Side-chain swaps in a minibinder against DnaJ

The target is the molecular chaperone DnaJ from Gammaproteobacteria.

Target sequence: MKYLLSLLFIILLPGTVYGEDLGYAGYNKEGQSVGEKLSELKGDKSFNVYEQGGWTIASSQDGVMYSFTPENHPAHPAYVERRVIEREGAVYIDMSARCGASKAACDDLVRSFQELNKKIIQNMGG

Starting binder: MSKILLMLPVPINDGGDYVLLPVEVDINDTKDIQKIADLIEKYNISIKDVFKAFKKVENSLDDPKEKIELRKYTAQFGGFVSAYFALKKLN

Predicted complex (target, then binder):
């Protein structure tokens, strides 16, 4: 006697759902620390470094901007790099970040800048 | 083209009345972005109105290359004012 037993158990596991990988770098590896990046930019004459609202900002003539968290920020130390780019007649804001605090704090930092960038582009397009 | 003229509406009361402030900007000089941000703060100019002023200048240009360069500058302005004004509120 043949029988086909095709019991497909779809097991819904209760558990912690980790959020998306937002693509930022942690403190540890592949490049400079947050402090080393700031020191580099302070020594680079193509960058104007200033303080605004507790943040340290470094901006260049060719449209690169770094925003370094203030000491009391939940994601501190971190920075967000933004770059204005053009592709096929359209203008975009390209973004990267370095943040090794908690995942929640770093994700909130990155999402807040993603929202700011979206509003900038929306205001440009009307 | 390296210099543009922005016509920025400066509010003069709470009723929506304004005067236009002419601001000459060199689009090859990002330090002029700081000048614009300082004027926004000093005169309580709407950031949205500044983007509209940039768009009016862009619409007056015939050369697509010049339009693209102006759009790049406008995005740099947007990046700057987000740091200059919005980040204060994130602290």
């Amino acid at each position: 006697m043949k029988y086909l037993l095709s019991l497909l158990f779809i097991i819904l596991l209760p558990g912690t759902v980790y959020g998306e990988d937002l693509g930022y770098a942690g403190y540890n590896k592949e490049g400079q620390s947050v402090g080393e990046k700031l020191s580099e930019l302070k020594g680079d004459k193509s960058f104007n470094v200033y303080e605004q609202g507790g943040w340290t900002i470094a901006s260049s003539q060719d449209g690169v901007m770094y925003s370094f968290t203030p000491e009391n920020h939940p994601a501190h130390p971190a920075y967000v790099e933004r770059r204005v780019i053009e592709r096929e007649g359209a203008v975009y804001i390209d973004m990267s970040a370095r943040c090794g605090a908690s995942k929640a704090a770093c994700d909130d930092l990155v999402r807040s800048f993603q929202e700011l960038n979206k509003k900038i582009i929306q205001n440009m397009g009307g | 083209m390296s210099k543009i003229l922005l016509m920025l509406p400066v509010p003069i009361n709470d009723g929506g009345d304004y005067v236009l402030l002419p601001v000459e900007v060199d689009i090859n000089d990002t330090k002029d972005i700081q000048k614009i941000a300082d004027l926004i703060e000093k005169y309580n100019i709407s950031i949205k109105d500044v983007f509209k002023a940039f768009k009016k200048v862009e619409n007056s240009l015939d050369d697509p290359k010049e339009k693209i360069e102006l759009r790049k500058y406008t995005a740099q302005f947007g990046g700057f004012v987000s740091a200059y004004f919005a980040l204060k509120k994130l602290n």

Every structure and binding outcome here comes from prediction, and none has been measured.

The first candidate makes two swaps in the binder, Lys72Arg and Thr74Leu, and is expected to reduce affinity sharply. In the starting design, both positions lie on the third helix, with Lys72 against the target's Val84 and Glu86 and Thr74 against its Met124. After the swaps, the binder has no reliable placement on the target, and neither swap can be blamed alone.

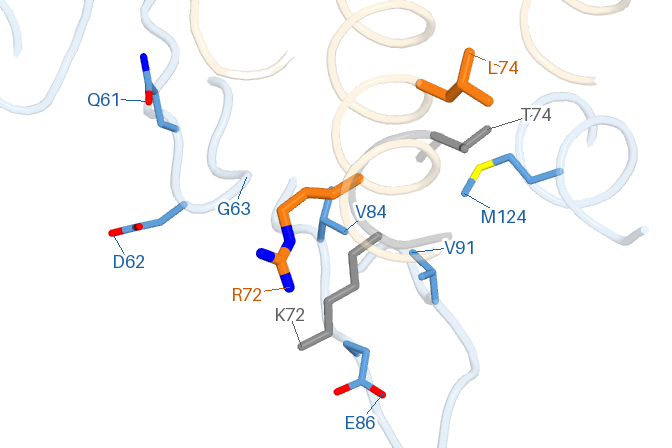
Lys72Arg and Thr74Leu, with old side chains in gray, new ones in orange, and target residues including Val84, Glu86 and Met124 in blue. These views use one predicted model apiece and draw its polar contacts as dashes; the text goes by what most predictions agree on, which may be fewer bonds.

Asp29Glu with Ala75Gly is predicted to be very harmful. The binder's Asp29, in a loop, only grazes target Gln61, whereas Ala75 nestles against target Val84 and Met124. No dependable complex emerges. Glycine removes a packing methyl group and tends to loosen helices, which makes it the likelier cause.

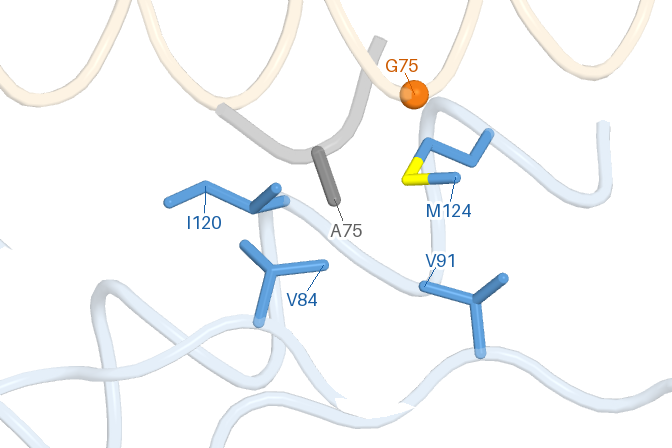
Ala75Gly, overlaid on the earlier pose, near target Val84, Val91, Ile120 and Met124.

On its own, Lys72Val is expected to reduce affinity greatly. Lysine lays its long chain against target Val84 and Glu86, while the valine version has no clear binding mode. A short, branched, uncharged residue probably lacks both the reach and the charge that suit Glu86.

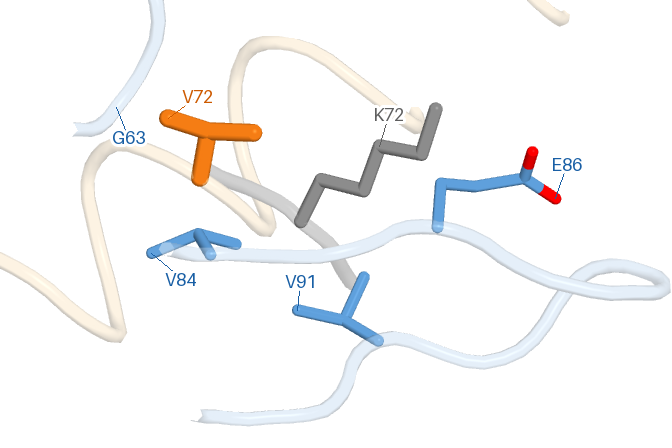
Lys72Val beside target Gly63, Val84, Glu86 and Val91.

The next candidate combines Ile68Ser and Lys88Asp, and is predicted to be strongly harmful. The binder's Ile68 rests on target Glu86 and Gly89, while Lys88 has no consistent partner. The new complex is too uncertain to interpret, but lost nonpolar bulk at 68 or the charge reversal at 88 could be responsible.

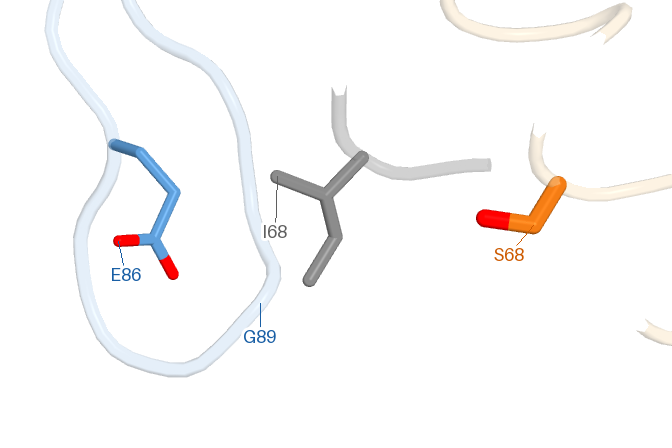
Ile68Ser, overlaid on the earlier pose, with target Glu86 and Gly89.

Asn91Leu, at the binder's C-terminus, is expected to reduce affinity by a wide margin. Asparagine merely brushes target Asn72, yet with leucine the binder no longer docks convincingly. That faint contact does not explain the loss.

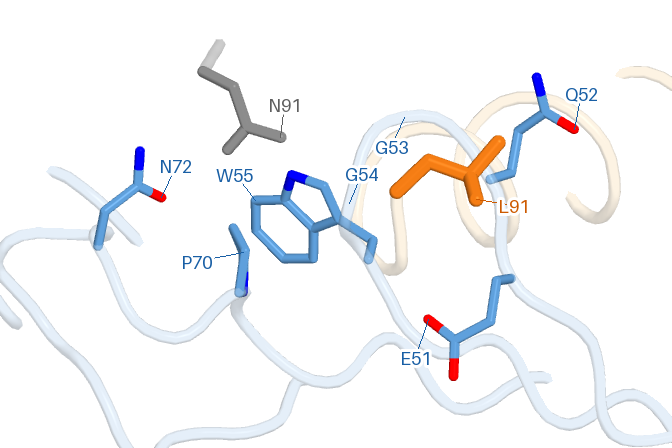
Asn91Leu, superimposed on the earlier pose, near target Gly53, Trp55, Pro70 and Asn72.

Together, Ala75Tyr and Leu90Ala are predicted to be very harmful. Beforehand, the binder's Ala75 fits against target Val84 and Met124, and Leu90 skims target His73. Afterwards, its placement is unresolved. A tyrosine ring may be too large for the space alanine occupies, although the second swap could contribute.

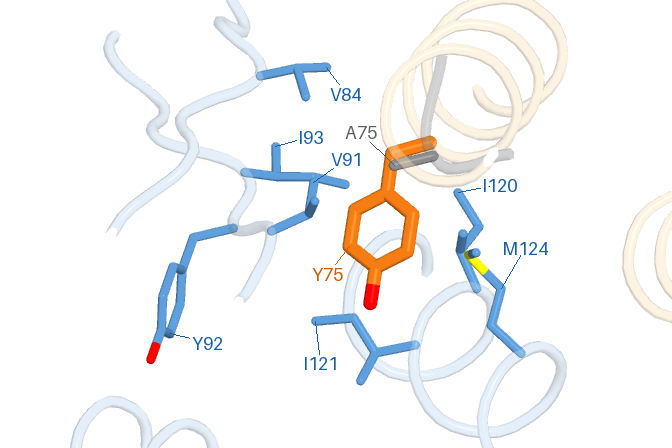
Ala75Tyr among target Val84, Val91, Ile93, Ile120 and Met124.

Pairing Thr30Leu with Ile68Tyr is expected to reduce affinity steeply. Thr30, on the binder's first helix, hydrogen-bonds to target Gln61 through both backbone and side chain. Leucine lacks the hydroxyl, and tyrosine brings a large ring to where Ile68 meets target Glu86 and Gly89. With no trustworthy pose, the cause stays open.

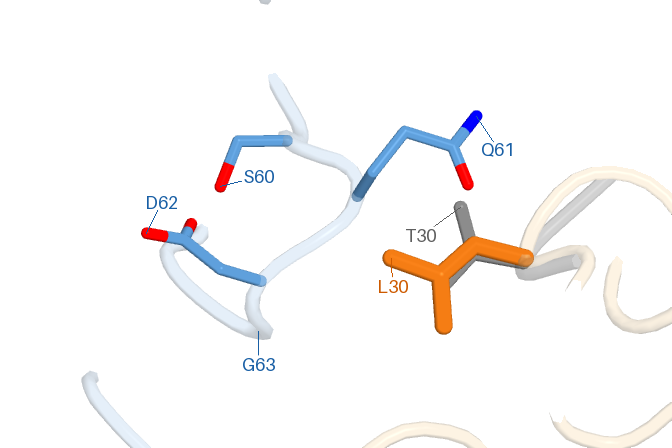
Thr30Leu, overlaid on the earlier pose, beside target Ser60, Gln61, Asp62 and Gly63.

Arg71Asn with Leu90Ala is predicted to be severely harmful. The binder's Arg71 hydrogen-bonds to the backbone of target Gly89 and leans on target Met124, and this candidate finds no settled position. Asparagine is probably too short to span those residues, but Leu90Ala is again present and may share the blame.

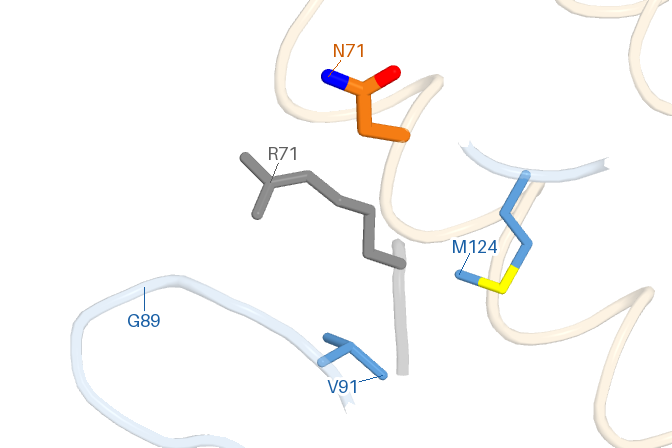
Arg71Asn, superimposed on the earlier pose, with target Gly89, Val91 and Met124.

A candidate carrying Asp29Leu and Ile68His is expected to reduce affinity substantially. The swaps remove a charge near target Gln61 and put a polar ring where isoleucine meets target Glu86 and Gly89. The resulting contacts cannot be assigned reliably. Together with the serine and tyrosine results, this suggests that position 68 prefers an aliphatic side chain, though none of these swaps is tested alone.

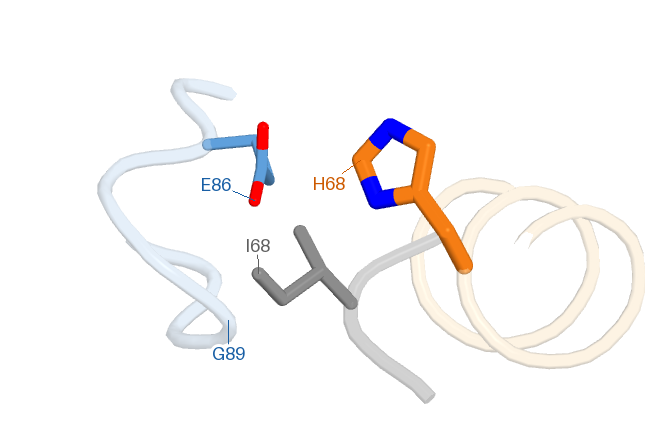
Ile68His next to target Glu86 and Gly89.

Phe80Leu, on the third helix, is expected to enhance affinity greatly. Phenylalanine lies against target Tyr50, whereas leucine contacts target Ser59 and Met65. The smaller, nonplanar side chain seems to fit this part of the target's sheet better than a rigid ring. This candidate replaces the starting design as the running best.

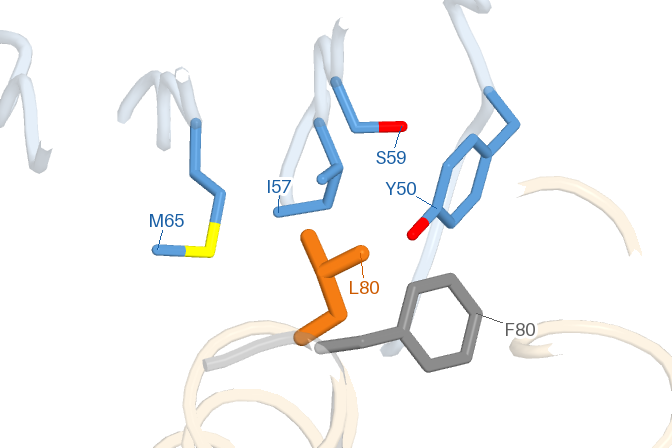
Phe80Leu with target Tyr50, Ile57, Ser59 and Met65.

Thr30Met combined with the reversal Leu80Phe is predicted to be very harmful. Methionine still touches target Gln61 but loses the backbone hydrogen bond, and phenylalanine lies against target Tyr50, Gln52 and Met65, leaving Ser59. The binder's Asn28 and Gln76 also lose their hydrogen bonds to target Gln61 and Ser60, respectively, despite some new packing elsewhere. The result fits a preference for leucine at 80, though methionine may add to the cost.

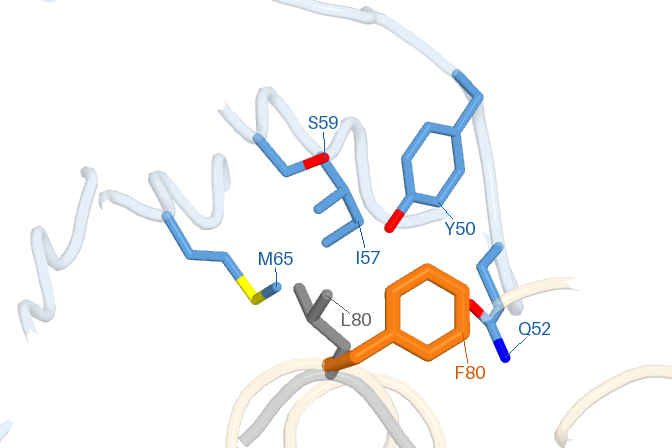
Leu80Phe near target Tyr50, Gln52, Ser59 and Met65.

Phe51Met and Tyr84Ile together are expected to reduce affinity sharply. On the binder's second helix, Phe51 covers target Asn123 and Met124, while methionine meets Ile120 and Asn123 instead. Isoleucine at 84 keeps tyrosine's contact with target Gln52 but not with Gly53. Lost aromatic coverage at either site may outweigh a new contact between binder Leu90 and target His73.

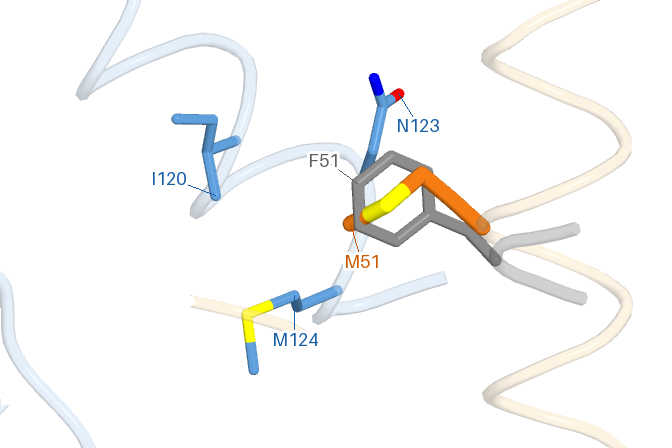
Phe51Met against target Ile120, Asn123 and Met124.

The pair Lys72Phe and Gly78Ile is predicted to be strongly harmful. Phenylalanine removes the positive charge beside target Glu86, and isoleucine adds bulk where glycine only just reaches target Ile120. No credible docking results. The outcome agrees with a need for lysine at 72, although crowding at 78 is also plausible.

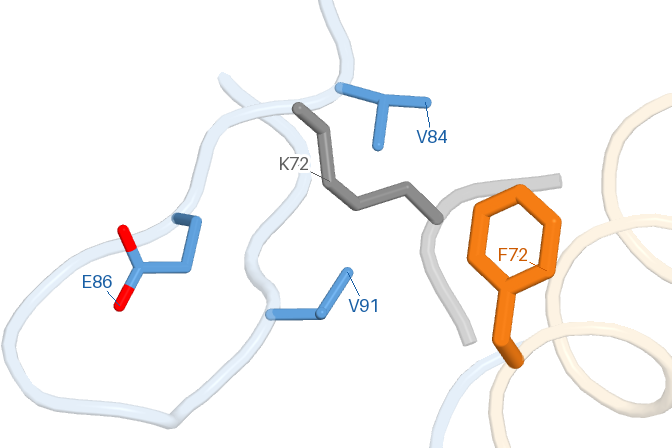
Lys72Phe, overlaid on the earlier pose, by target Val84, Glu86 and Val91.

Gly79Leu with Tyr84Lys is predicted to be helpful. Glycine offers a backbone hydrogen bond to target Arg82, which leucine trades for packing against target Met65, Arg82, Val84 and Ile93. The binder's Lys84 keeps the contact with target Gln52 and gives up Gly53, while its Asn28, Lys31 and Gln34 also lose contacts. Filling a largely hydrophobic patch is the likely benefit, though the swaps are not separated. Both carry forward into the running best.

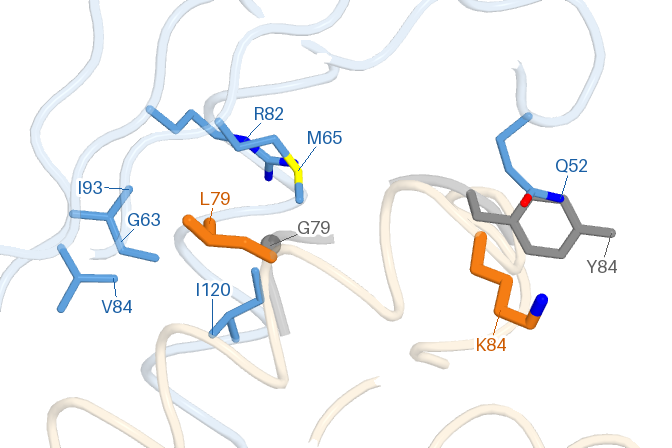
Gly79Leu and Tyr84Lys with target Gln52, Met65, Arg82, Val84 and Ile93.

Thr30Val plus Ile68Leu is predicted to be harmless, with no clear gain. Valine stays against target Gln61 without threonine's hydrogen bonds, and leucine retains isoleucine's contacts with target Glu86 and Gly89. Preserving size at both sites appears to be enough, so those hydrogen bonds may be dispensable. The running best is unchanged.

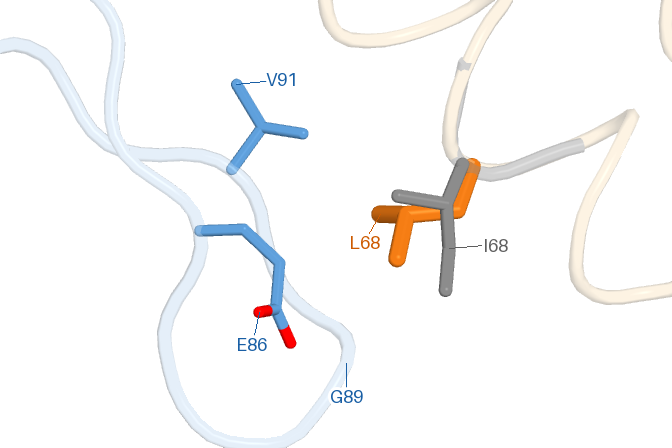
Ile68Leu beside target Glu86, Gly89 and Val91.

The candidate with Thr30Asn and Gln76Lys is expected to enhance affinity. Asparagine keeps the hydrogen bonds to target Gln61 and adds another to the backbone of target Ser60. Lysine stays against target Gly63, leaves target Val84, and bonds to the Gln61 backbone. Farther away, the backbones of binder Leu87 and Leu90 gain hydrogen bonds to target Trp55 and His73, respectively. The richer polar network plausibly explains the gain, and both swaps join the running best.

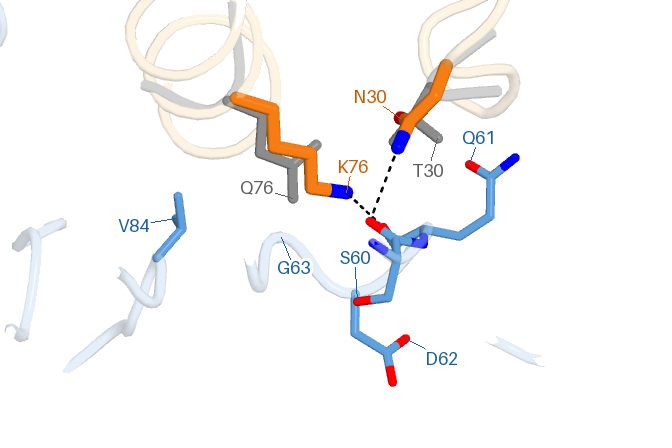
Gln76Lys and Thr30Asn around target Ser60, Gln61, Asp62 and Gly63.

Ile68Lys with Leu79Asn is predicted to be highly harmful. Lysine keeps the contact with target Glu86 but loses Gly89. Asparagine touches target Arg82 and restores the backbone hydrogen bond to it, but abandons target Met65, Val84 and Ile93. The binder shifts, and its Leu87 comes away from target Trp55 and Phe113. A polar amide probably substitutes poorly for leucine on this patch, though the swap at 68 may also matter.

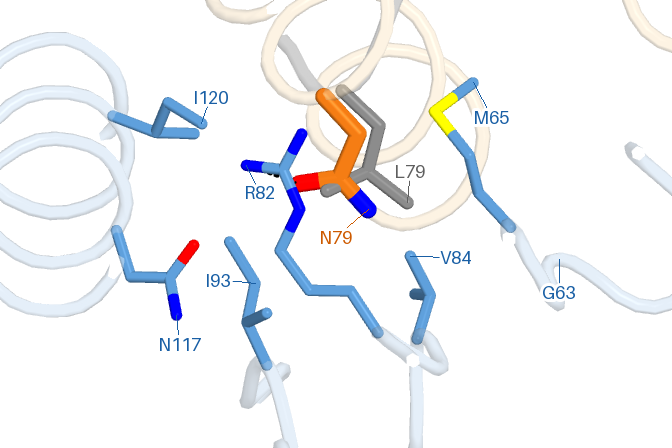
Leu79Asn among target Met65, Arg82, Val84 and Ile93.

The best design overall carries Thr30Asn, Gln76Lys, Gly79Leu, Phe80Leu and Tyr84Lys, and is predicted to bind far better than the starting design, with a confidently modelled interface.

Final binder: MSKILLMLPVPINDGGDYVLLPVEVDINDNKDIQKIADLIEKYNISIKDVFKAFKKVENSLDDPKEKIELRKYTAKFGLLVSAKFALKKLN

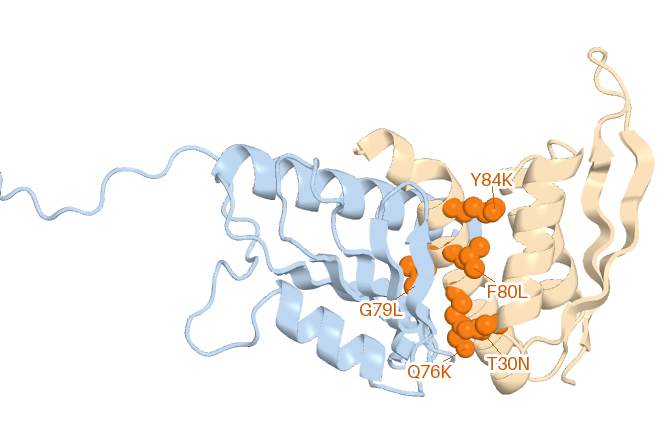
The final complex, with the target in pale blue, the binder in pale orange, and side chains that differ from the start as orange spheres.

The predictions favor a binder whose third helix carries most of the interface, with leucine at 79 on the target's Met65, Val84 and Ile93 patch. Leucine in place of phenylalanine at 80 is the only gain traced to a single swap. Binder Ala75, Thr74 and Phe51 gather around target Met124, and binder Leu87 and Leu90 meet target Phe113. Position 68 accepts isoleucine or leucine.

Among polar contacts, the predictions favor binder Asn30 and Lys76 together for hydrogen bonding around target Ser60 and Gln61. They also favor keeping the binder's Lys72, which ends up in a salt bridge with target Glu86, its long Arg71 against target Val91 and Met124, and its Asn91, which finally hydrogen-bonds to target Gly53 and Trp55.

The clearest things to avoid in the binder are valine at 72, phenylalanine at 80 and leucine at 91. On the weaker evidence of paired swaps, the predictions also disfavor arginine or phenylalanine at 72, glycine or tyrosine at 75, polar or aromatic residues at 68, and asparagine at 79.